Designing a small binder for a CheW-like domain

The target is a CheW-like domain-containing protein from Methylobacterium tarhaniae, and the sequence used may be just one domain of it. The binding site combines strands and loops, offering nonpolar side chains, exposed backbone and several arginines.

Target sequence: MGAPPPPRPPPRGAAGGGGASRSLLVCRAGAETVGLPLEGVAEVFRFRPCTPVPGAPAALVGLTGRGGILVSVVDLATALGTAPAPPAGADGQGPGHVVVLRRDGPRIGLRVERVLAVAEAAVETSAEGLGRRAVAGYARAAAQGVDEPGFAVIDLASLLAPLLAAGRPGPA

Starting binder sequence: SSWLEQRAQEISKFVIPPFKKDLEEEDEDGDEDDDEIEERIYKQVYEQLQLLFPWFGKDFQLLNQ

In silico complex, binder last:
């Protein structure tokens, strides 16, 4: 006789590094809800006009200043290739927010349509998550709702890699 | 490289005015010299371009399109 099924995850994991549970910043990117690893977030501010960079990849919105530091602002939905969000409407509207990533060196921010919540959730690597670029896995919004739809958890390094390698000079 | 430097100079011209306005509003009474502010902006533009556009470092043959 085999052992009983494995134990369920704890009802709530501690907000620790890396374990079964992670803190996620839940955002709207285009028409999709996604989670960003919270430990990779330095701050959030409201989106404001950026200086464009001619010839840059389409996902780069531009450059803006924050607290005396320059931030490259990347549109998250465009970088993920997700469907565009509906235009800002009457109540879900606004230009969105910039989620500044925690990293050494030059600052990068992700423009998102909306910041929804901070959630703690286990991140599961599944076939659905592995088939999408820049997705590390899936997380569920509610622990008690076993049928709750998950949301993609973003691998920030994989998200940025095409931007770091993209960009060609203009026509010869 | 000189190519990256030229690009950073071009873009810095457009970054400097709004950045200085934001800095004044956030800092209220910064006492940095204009030349110091503009040099800081240039260095940051250079570093951002170097990070996000590796083709400036002659890697433009890496096609991620």
């Amino acid at each position: 006789m085999g052992a009983p099924p494995p134990p369920r995850p704890p009802p709530r994991g501690a907000a620790g590094g890396g374990g079964a549970s992670r803190s996620l910043l839940v955002c709207r990117a285009g028409a999709e809800t996604v989670g960003l690893p919270l430990e990779g977030v330095a701050e959030v501010f409201r989106f404001r006009p950026c200086t464009p960079v001619p010839g840059a990849p389409a996902a780069l919105v531009g450059l803006t200043g924050r607290g005396g530091i320059l931030v490259s602002v990347v549109d998250l939905a465009t970088a993920l290739g997700t469907a565009p969000a509906p235009p800002a409407g009457a109540d879900g509207q606004g230009p969105g927010h910039v989620v500044v990533l925690r990293r050494d060196g030059p600052r990068i921010g992700l423009r998102v349509e909306r910041v929804l919540a901070v959630a703690e959730a286990a991140v599961e690597t599944s076939a659905e998550g592995l088939g999408r670029r820049a997705v590390a896995g899936y997380a569920r919004a509610a622990a008690q709702g076993v049928d709750e739809p998950g949301f993609a958890v973003i691998d920030l390094a994989s998200l940025l890699a095409p931007l770091l390698a993209a960009g060609r000079p203009g026509p010869a | 490289s000189s190519w990256l430097e030229q690009r950073a100079q071009e873009i810095s011209k457009f970054v400097i005015p709004p950045f200085k306005k934001d800095l004044e509003e956030e800092d209220e009474d910064g006492d940095e010299d204009d030349d110091e502010i503009e040099e800081r902006i240039y260095k940051q533009v250079y570093e951002q371009l170097q990070l996000l556009f590796p083709w400036f470092g002659k890697d433009f043959q890496l096609l991620n399109q």

The 65-residue binder meets the site with two helices. In the first, F19 rests on target G65 and G68 to L70. In the second, Q44 and Q48 hydrogen-bond to target backbone. All structures, and the effect of every replacement, are inferred by computation rather than measured. Each round modifies the working design, meaning the best so far, and is compared with it.

True or false: W3P would cost the binder some of its predicted binding.

Result: False; predicted binding is retained. Neither tryptophan nor proline makes lasting contact with the target, and proline is probably tolerated because it sits at the very start of the first helix. The working design stays as it is.

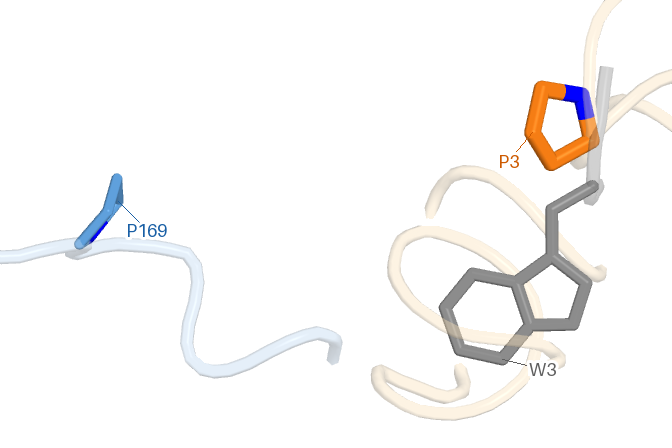
W3P and target P169, with the old side chain gray, the new one orange and target residues blue. Throughout, dashed lines are the polar contacts of just the one model drawn; only those that persist from model to model count as bonds in the text.

Is the D22Q variant predicted to be a stronger or weaker binder than the working design?

Result: Much stronger, and D22Q is kept. This first-helix aspartate only grazed target R48 and G65. Glutamine lies against G65 and hydrogen-bonds to its backbone and to target T64. Its extra length, and an amide that can donate hydrogen bonds, likely suit this strand.

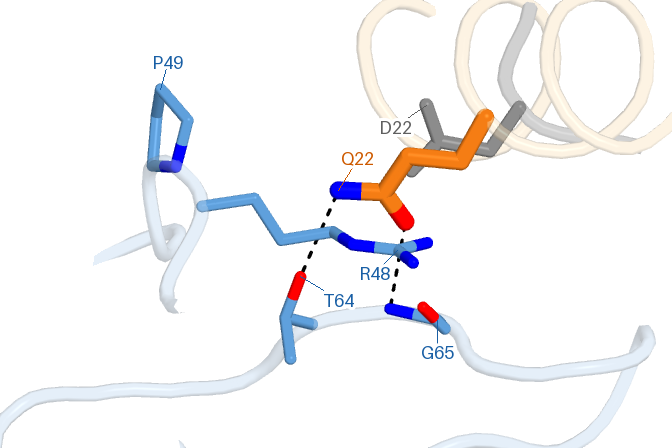
D22Q with target R48, P49, T64 and G65.

Does L51M do anything to predicted binding?

Result: Yes, it strengthens it, and L51M joins the working design. In the second helix, leucine lay against target R103, P106, I108 and L164. Methionine keeps the three nonpolar partners, while binder R7 and Q48 gain packing elsewhere. Its flexible chain may fit better, although the local contacts show no obvious gain.

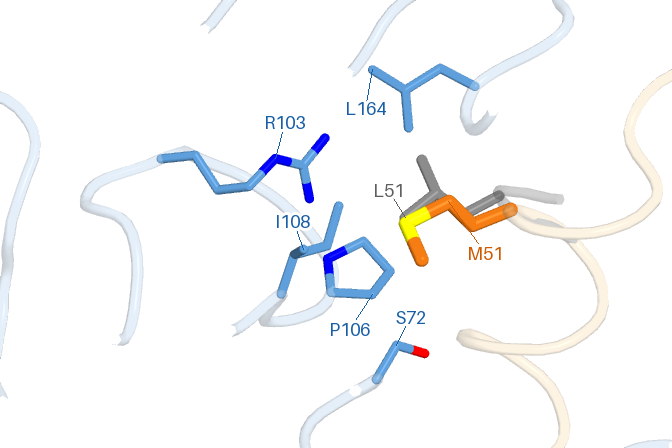
L51M with target S72, R103, P106, I108 and L164.

True or false: L49Y would reduce the binder's predicted hold on the target.

Result: True, much of the predicted binding is lost, so L49Y is dropped. Leucine, in the second helix, scarcely reached target V53. Tyrosine presses against it, but the binder shifts, F53 loses its own contact with that valine, and E26 loses its salt bridge to target R66. The ring seems too bulky here.

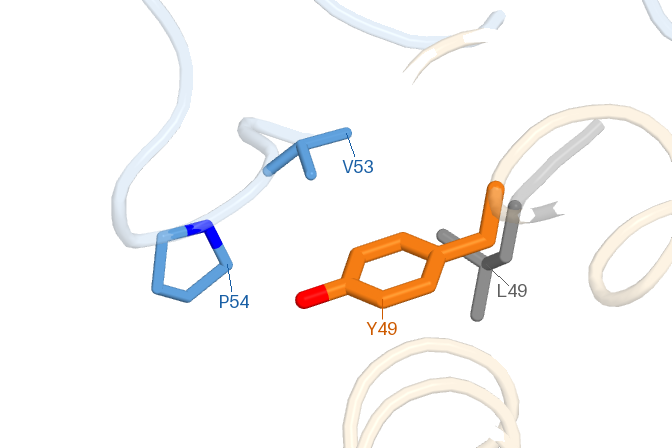
L49Y with target V53 and P54.

With Q22M and E26R together, is the binder predicted to be stronger or weaker?

Result: Much weaker, and neither is kept. Methionine preserves the packing at position 22 but cannot reproduce glutamine's hydrogen bonds. E26, in the first helix, formed salt bridges with target R48 and R66, whereas arginine finds no stable partner and may be repelled. Either replacement could be responsible.

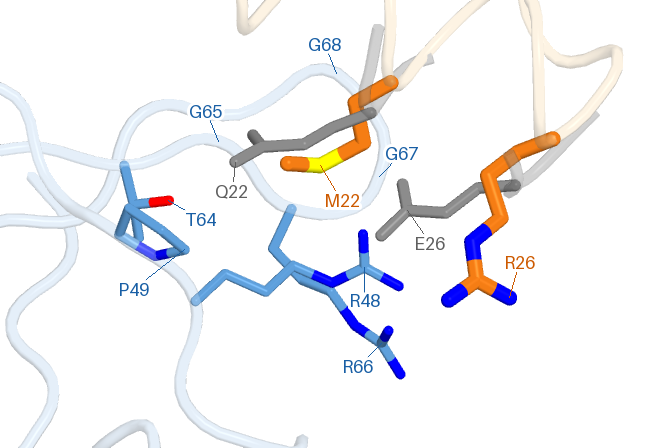
Q22M and E26R with target R48, P49 and T64 to G68.

Does L23W change predicted binding at all?

Result: Yes, it weakens it greatly and is discarded. This first-helix leucine just brushed target G68. Tryptophan settles against that glycine, but binder Q22 loses its hydrogen bond to target T64, and F14 its bond to target T51. The large ring may push the helix out of position.

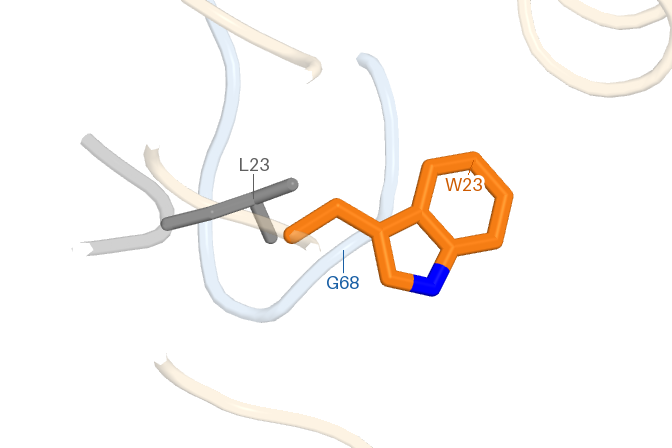
L23W with target G68.

True or false: Q22E would cost the binder some predicted affinity.

Result: True, the predicted loss is large, and glutamine stays. Glutamate forms a salt bridge with target R48 but gives up the hydrogen bonds to T64 and G65, while binder E26 loses both its salt bridges. Aspartate also fared poorly here, which suggests that the neutral amide matters more than length alone.

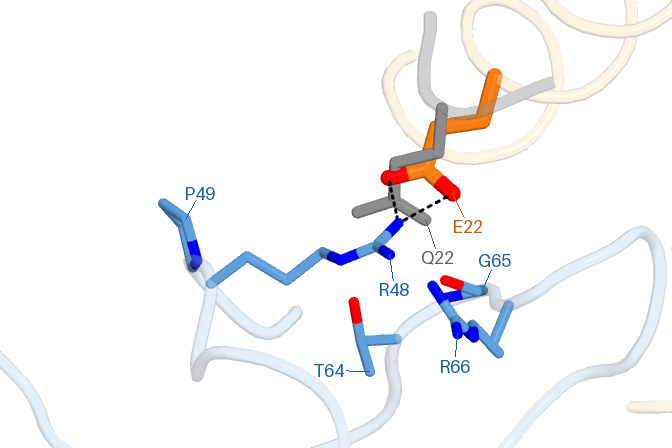
Q22E with target R48, P49, T64, G65 and R66.

Is the variant carrying E26Q and L63H a stronger or weaker binder in the model?

Result: Weaker, so both are set aside. Uncharged Q26 loses the salt bridges and only skims target G67 and G68. Binder position 63, near the end of the second helix, has no consistent contact before or after. The lost charge is a plausible cause, but it is not tested alone.

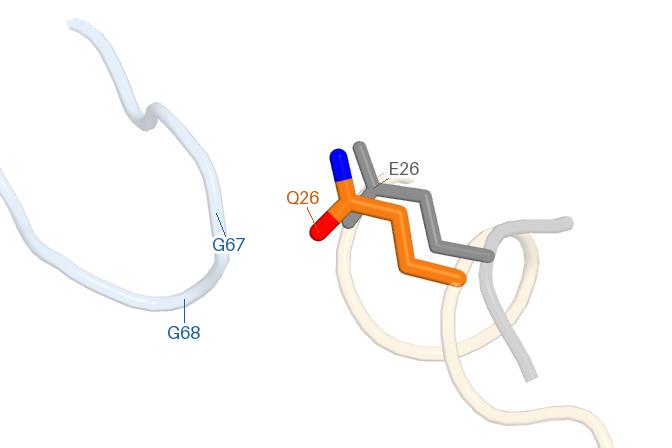
E26Q with target G67 and G68, the old binder overlaid on the new pose.

Do L49I and F53M together do anything to predicted binding?

Result: Yes, they weaken it, and the working design stands. Isoleucine loses leucine's faint contact with target V53. Binder F53, in the second helix, covered target V53, G55 and A56, while methionine meets P171 instead. Leaving that loop may hurt, though the two effects cannot be separated.

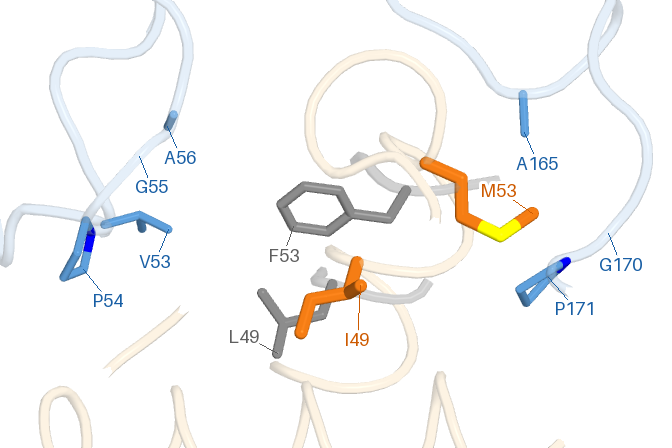
L49I and F53M with target V53 to A56, A165, G170 and P171.

True or false: E26W with Q44I would lower predicted binding.

Result: True, it falls sharply, and both are dropped. The variant has no reliable modelled placement, so its contacts are unknown. The pair removes the acid that met target R48 and R66 and the amide that bonded to the backbone of target G68 and L70.

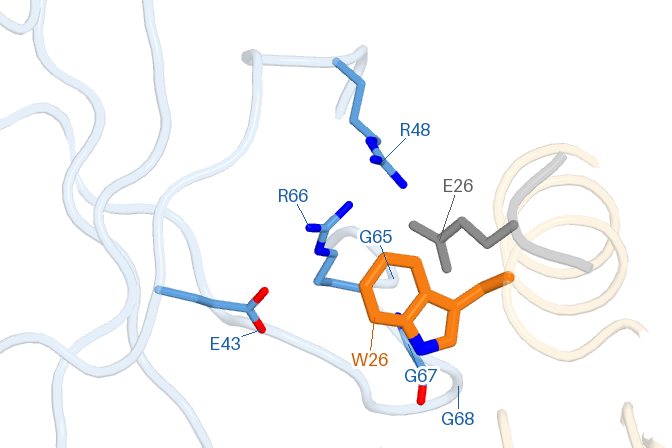
E26W, overlaid on the earlier pose, with target E43, R48 and G65 to G68.

Is the Q44L variant expected to bind more strongly or more weakly?

Result: Far more weakly, so Q44 remains. Leucine still touches target L70, but loses the contact with I69 and both hydrogen bonds to the backbone. With no other replacement involved, this suggests that nonpolar packing cannot stand in for the amide.

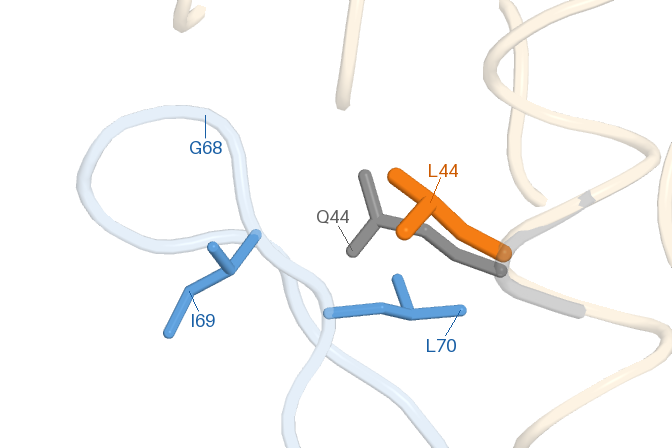
Q44L with target G68, I69 and L70.

Does combining L23M and Q44R affect predicted binding?

Result: Yes, it weakens it severely, and neither is carried forward. No dependable pose emerges. Arginine may be too long to reproduce glutamine's bonds to target G68 and L70, but methionine, replacing the leucine beside G68, could also contribute.

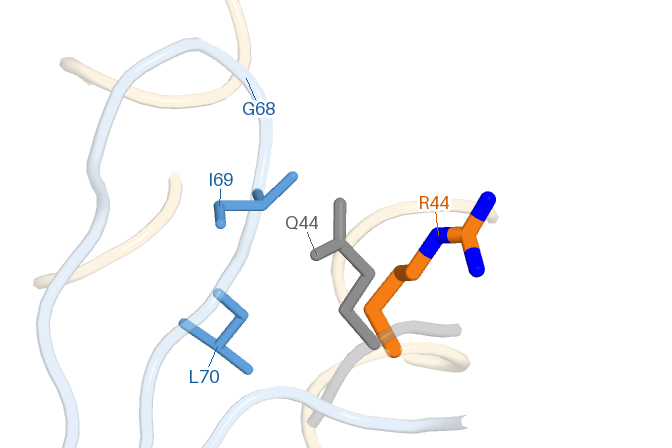
Q44R with target G68, I69 and L70.

True or false: E26L with F53L would cost the binder some predicted binding.

Result: False; predicted binding is about the same, and the working design is unchanged. L26 trades the salt bridges for contact with target G67, and binder L53 no longer holds the target's V53 loop. Meanwhile, binder Q22 switches from target T64 to the backbone of R66, G67 and G68, which may compensate. Neither the acid nor the ring appears indispensable.

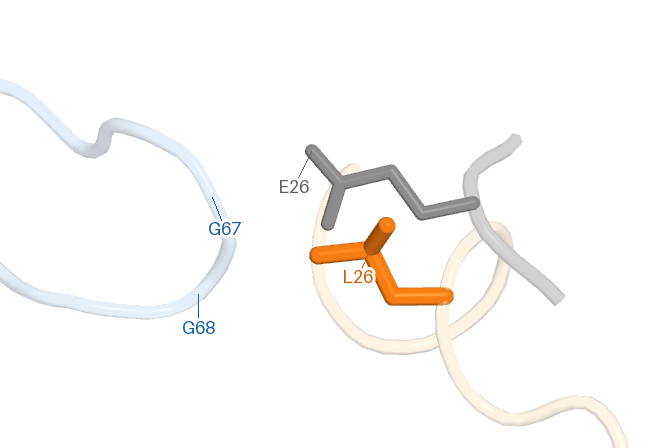
E26L with target G67 and G68, the old binder overlaid on the new pose.

Is the V15W variant a stronger or weaker predicted binder than the working design?

Result: Much weaker, and valine stays. This first-helix residue sits against target T51. With tryptophan the binder cannot be placed reliably, perhaps because the ring has too little room.

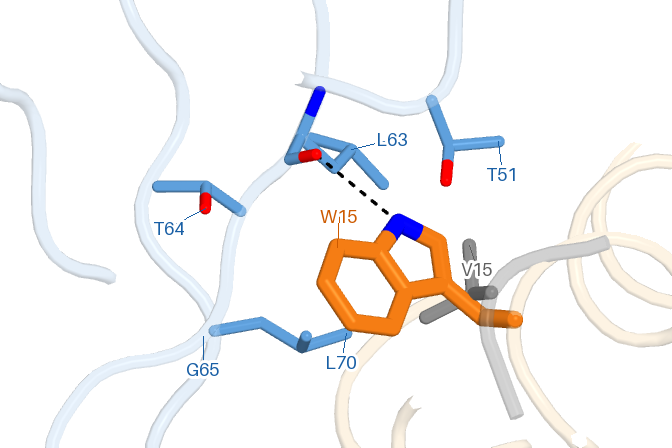
V15W with target T51, L63, T64, G65 and L70.

Do E26D and W55L together make any difference to predicted binding?

Result: Yes, they strengthen it, and both enter the working design. The shorter aspartate retains the salt bridges to target R48 and R66 and the bond to G67's backbone, while binder E25 gains a bridge to R48. In the second helix, W55 only grazed target R168, whereas leucine nestles against the nonpolar target residues P162 and L163. Either or both may account for the gain.

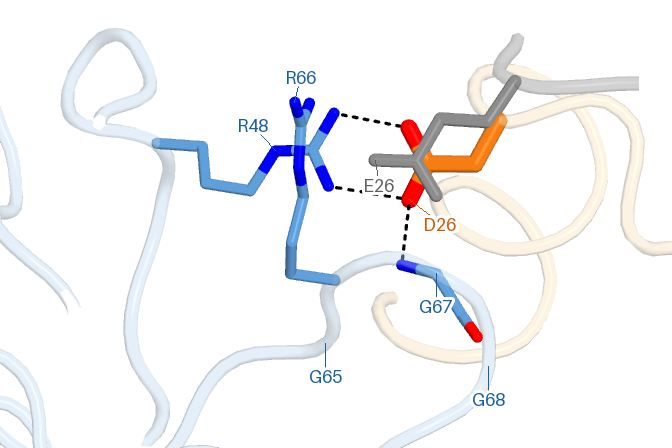
E26D with target R48 and G65 to G68.

True or false: F14V with P54R would take away some predicted binding.

Result: True, a great deal is lost in the model, and both are discarded. In the first helix, V14 touches target T51 without the backbone hydrogen bond F14 made. In the second, binder P54 rested on target A165, while arginine only skims P162, L163 and A166. The whole binder shifts, and neither replacement can be singled out.

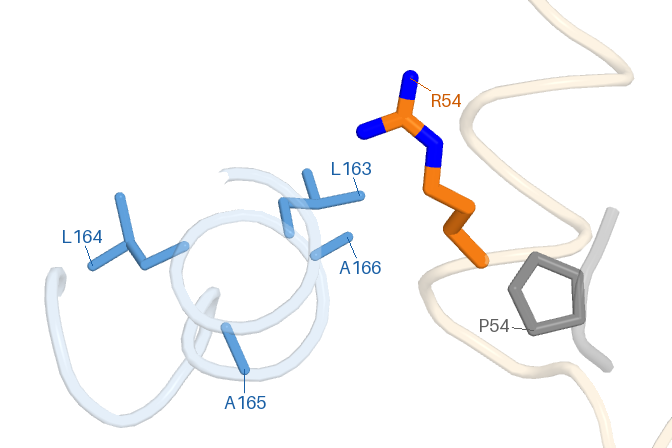
P54R with target L163 to A166.

Is the V15N variant predicted to bind more strongly or more weakly?

Result: Far more weakly, so it is not kept. Valine packed against target T51, but asparagine yields no trustworthy pose. It is similar in size yet polar, so together with V15W it suggests a need for a side chain both small and nonpolar.

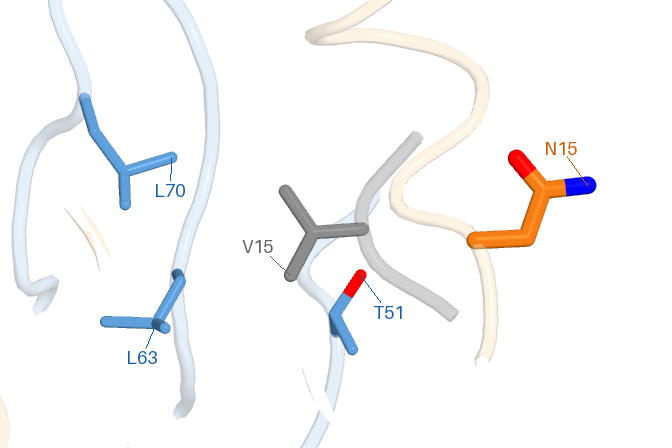
V15N, overlaid on the earlier pose, with target T51, L63 and L70.

The best design carries D22Q, L51M, E26D and W55L. Its interface is confidently modelled, and it is predicted to bind far better than the starting design.

Final binder sequence: SSWLEQRAQEISKFVIPPFKKQLEEDDEDGDEDDDEIEERIYKQVYEQLQMLFPLFGKDFQLLNQ

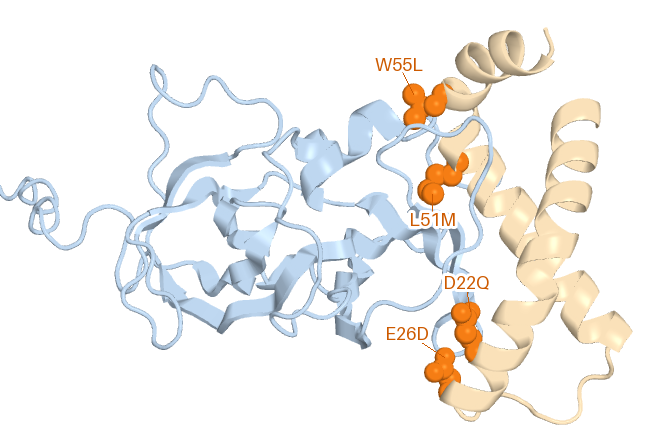
The final complex, with the target pale blue, the binder pale orange and the changed side chains as orange spheres.

For this target, the predictions favor glutamines at binder positions 22 and 44, hydrogen-bonding to the target's T64 to L70 stretch, and a small nonpolar residue at 15 against target T51. Binder F19 and Q48 also contact the center of the site, although neither is varied. Methionine at 51 suits target P106, I108 and L164. Aspartate at 26, facing target R48 and R66, and leucine at 55, against P162 and L163, are favored as a pair, though one variant holds level without an acid at 26.

The predictions argue against large aromatics at binder positions 15, 23 and 49, asparagine at 15, an acid at 22, and giving up the amide at 44. A new contact seems to help only when the surrounding interface stays largely in place.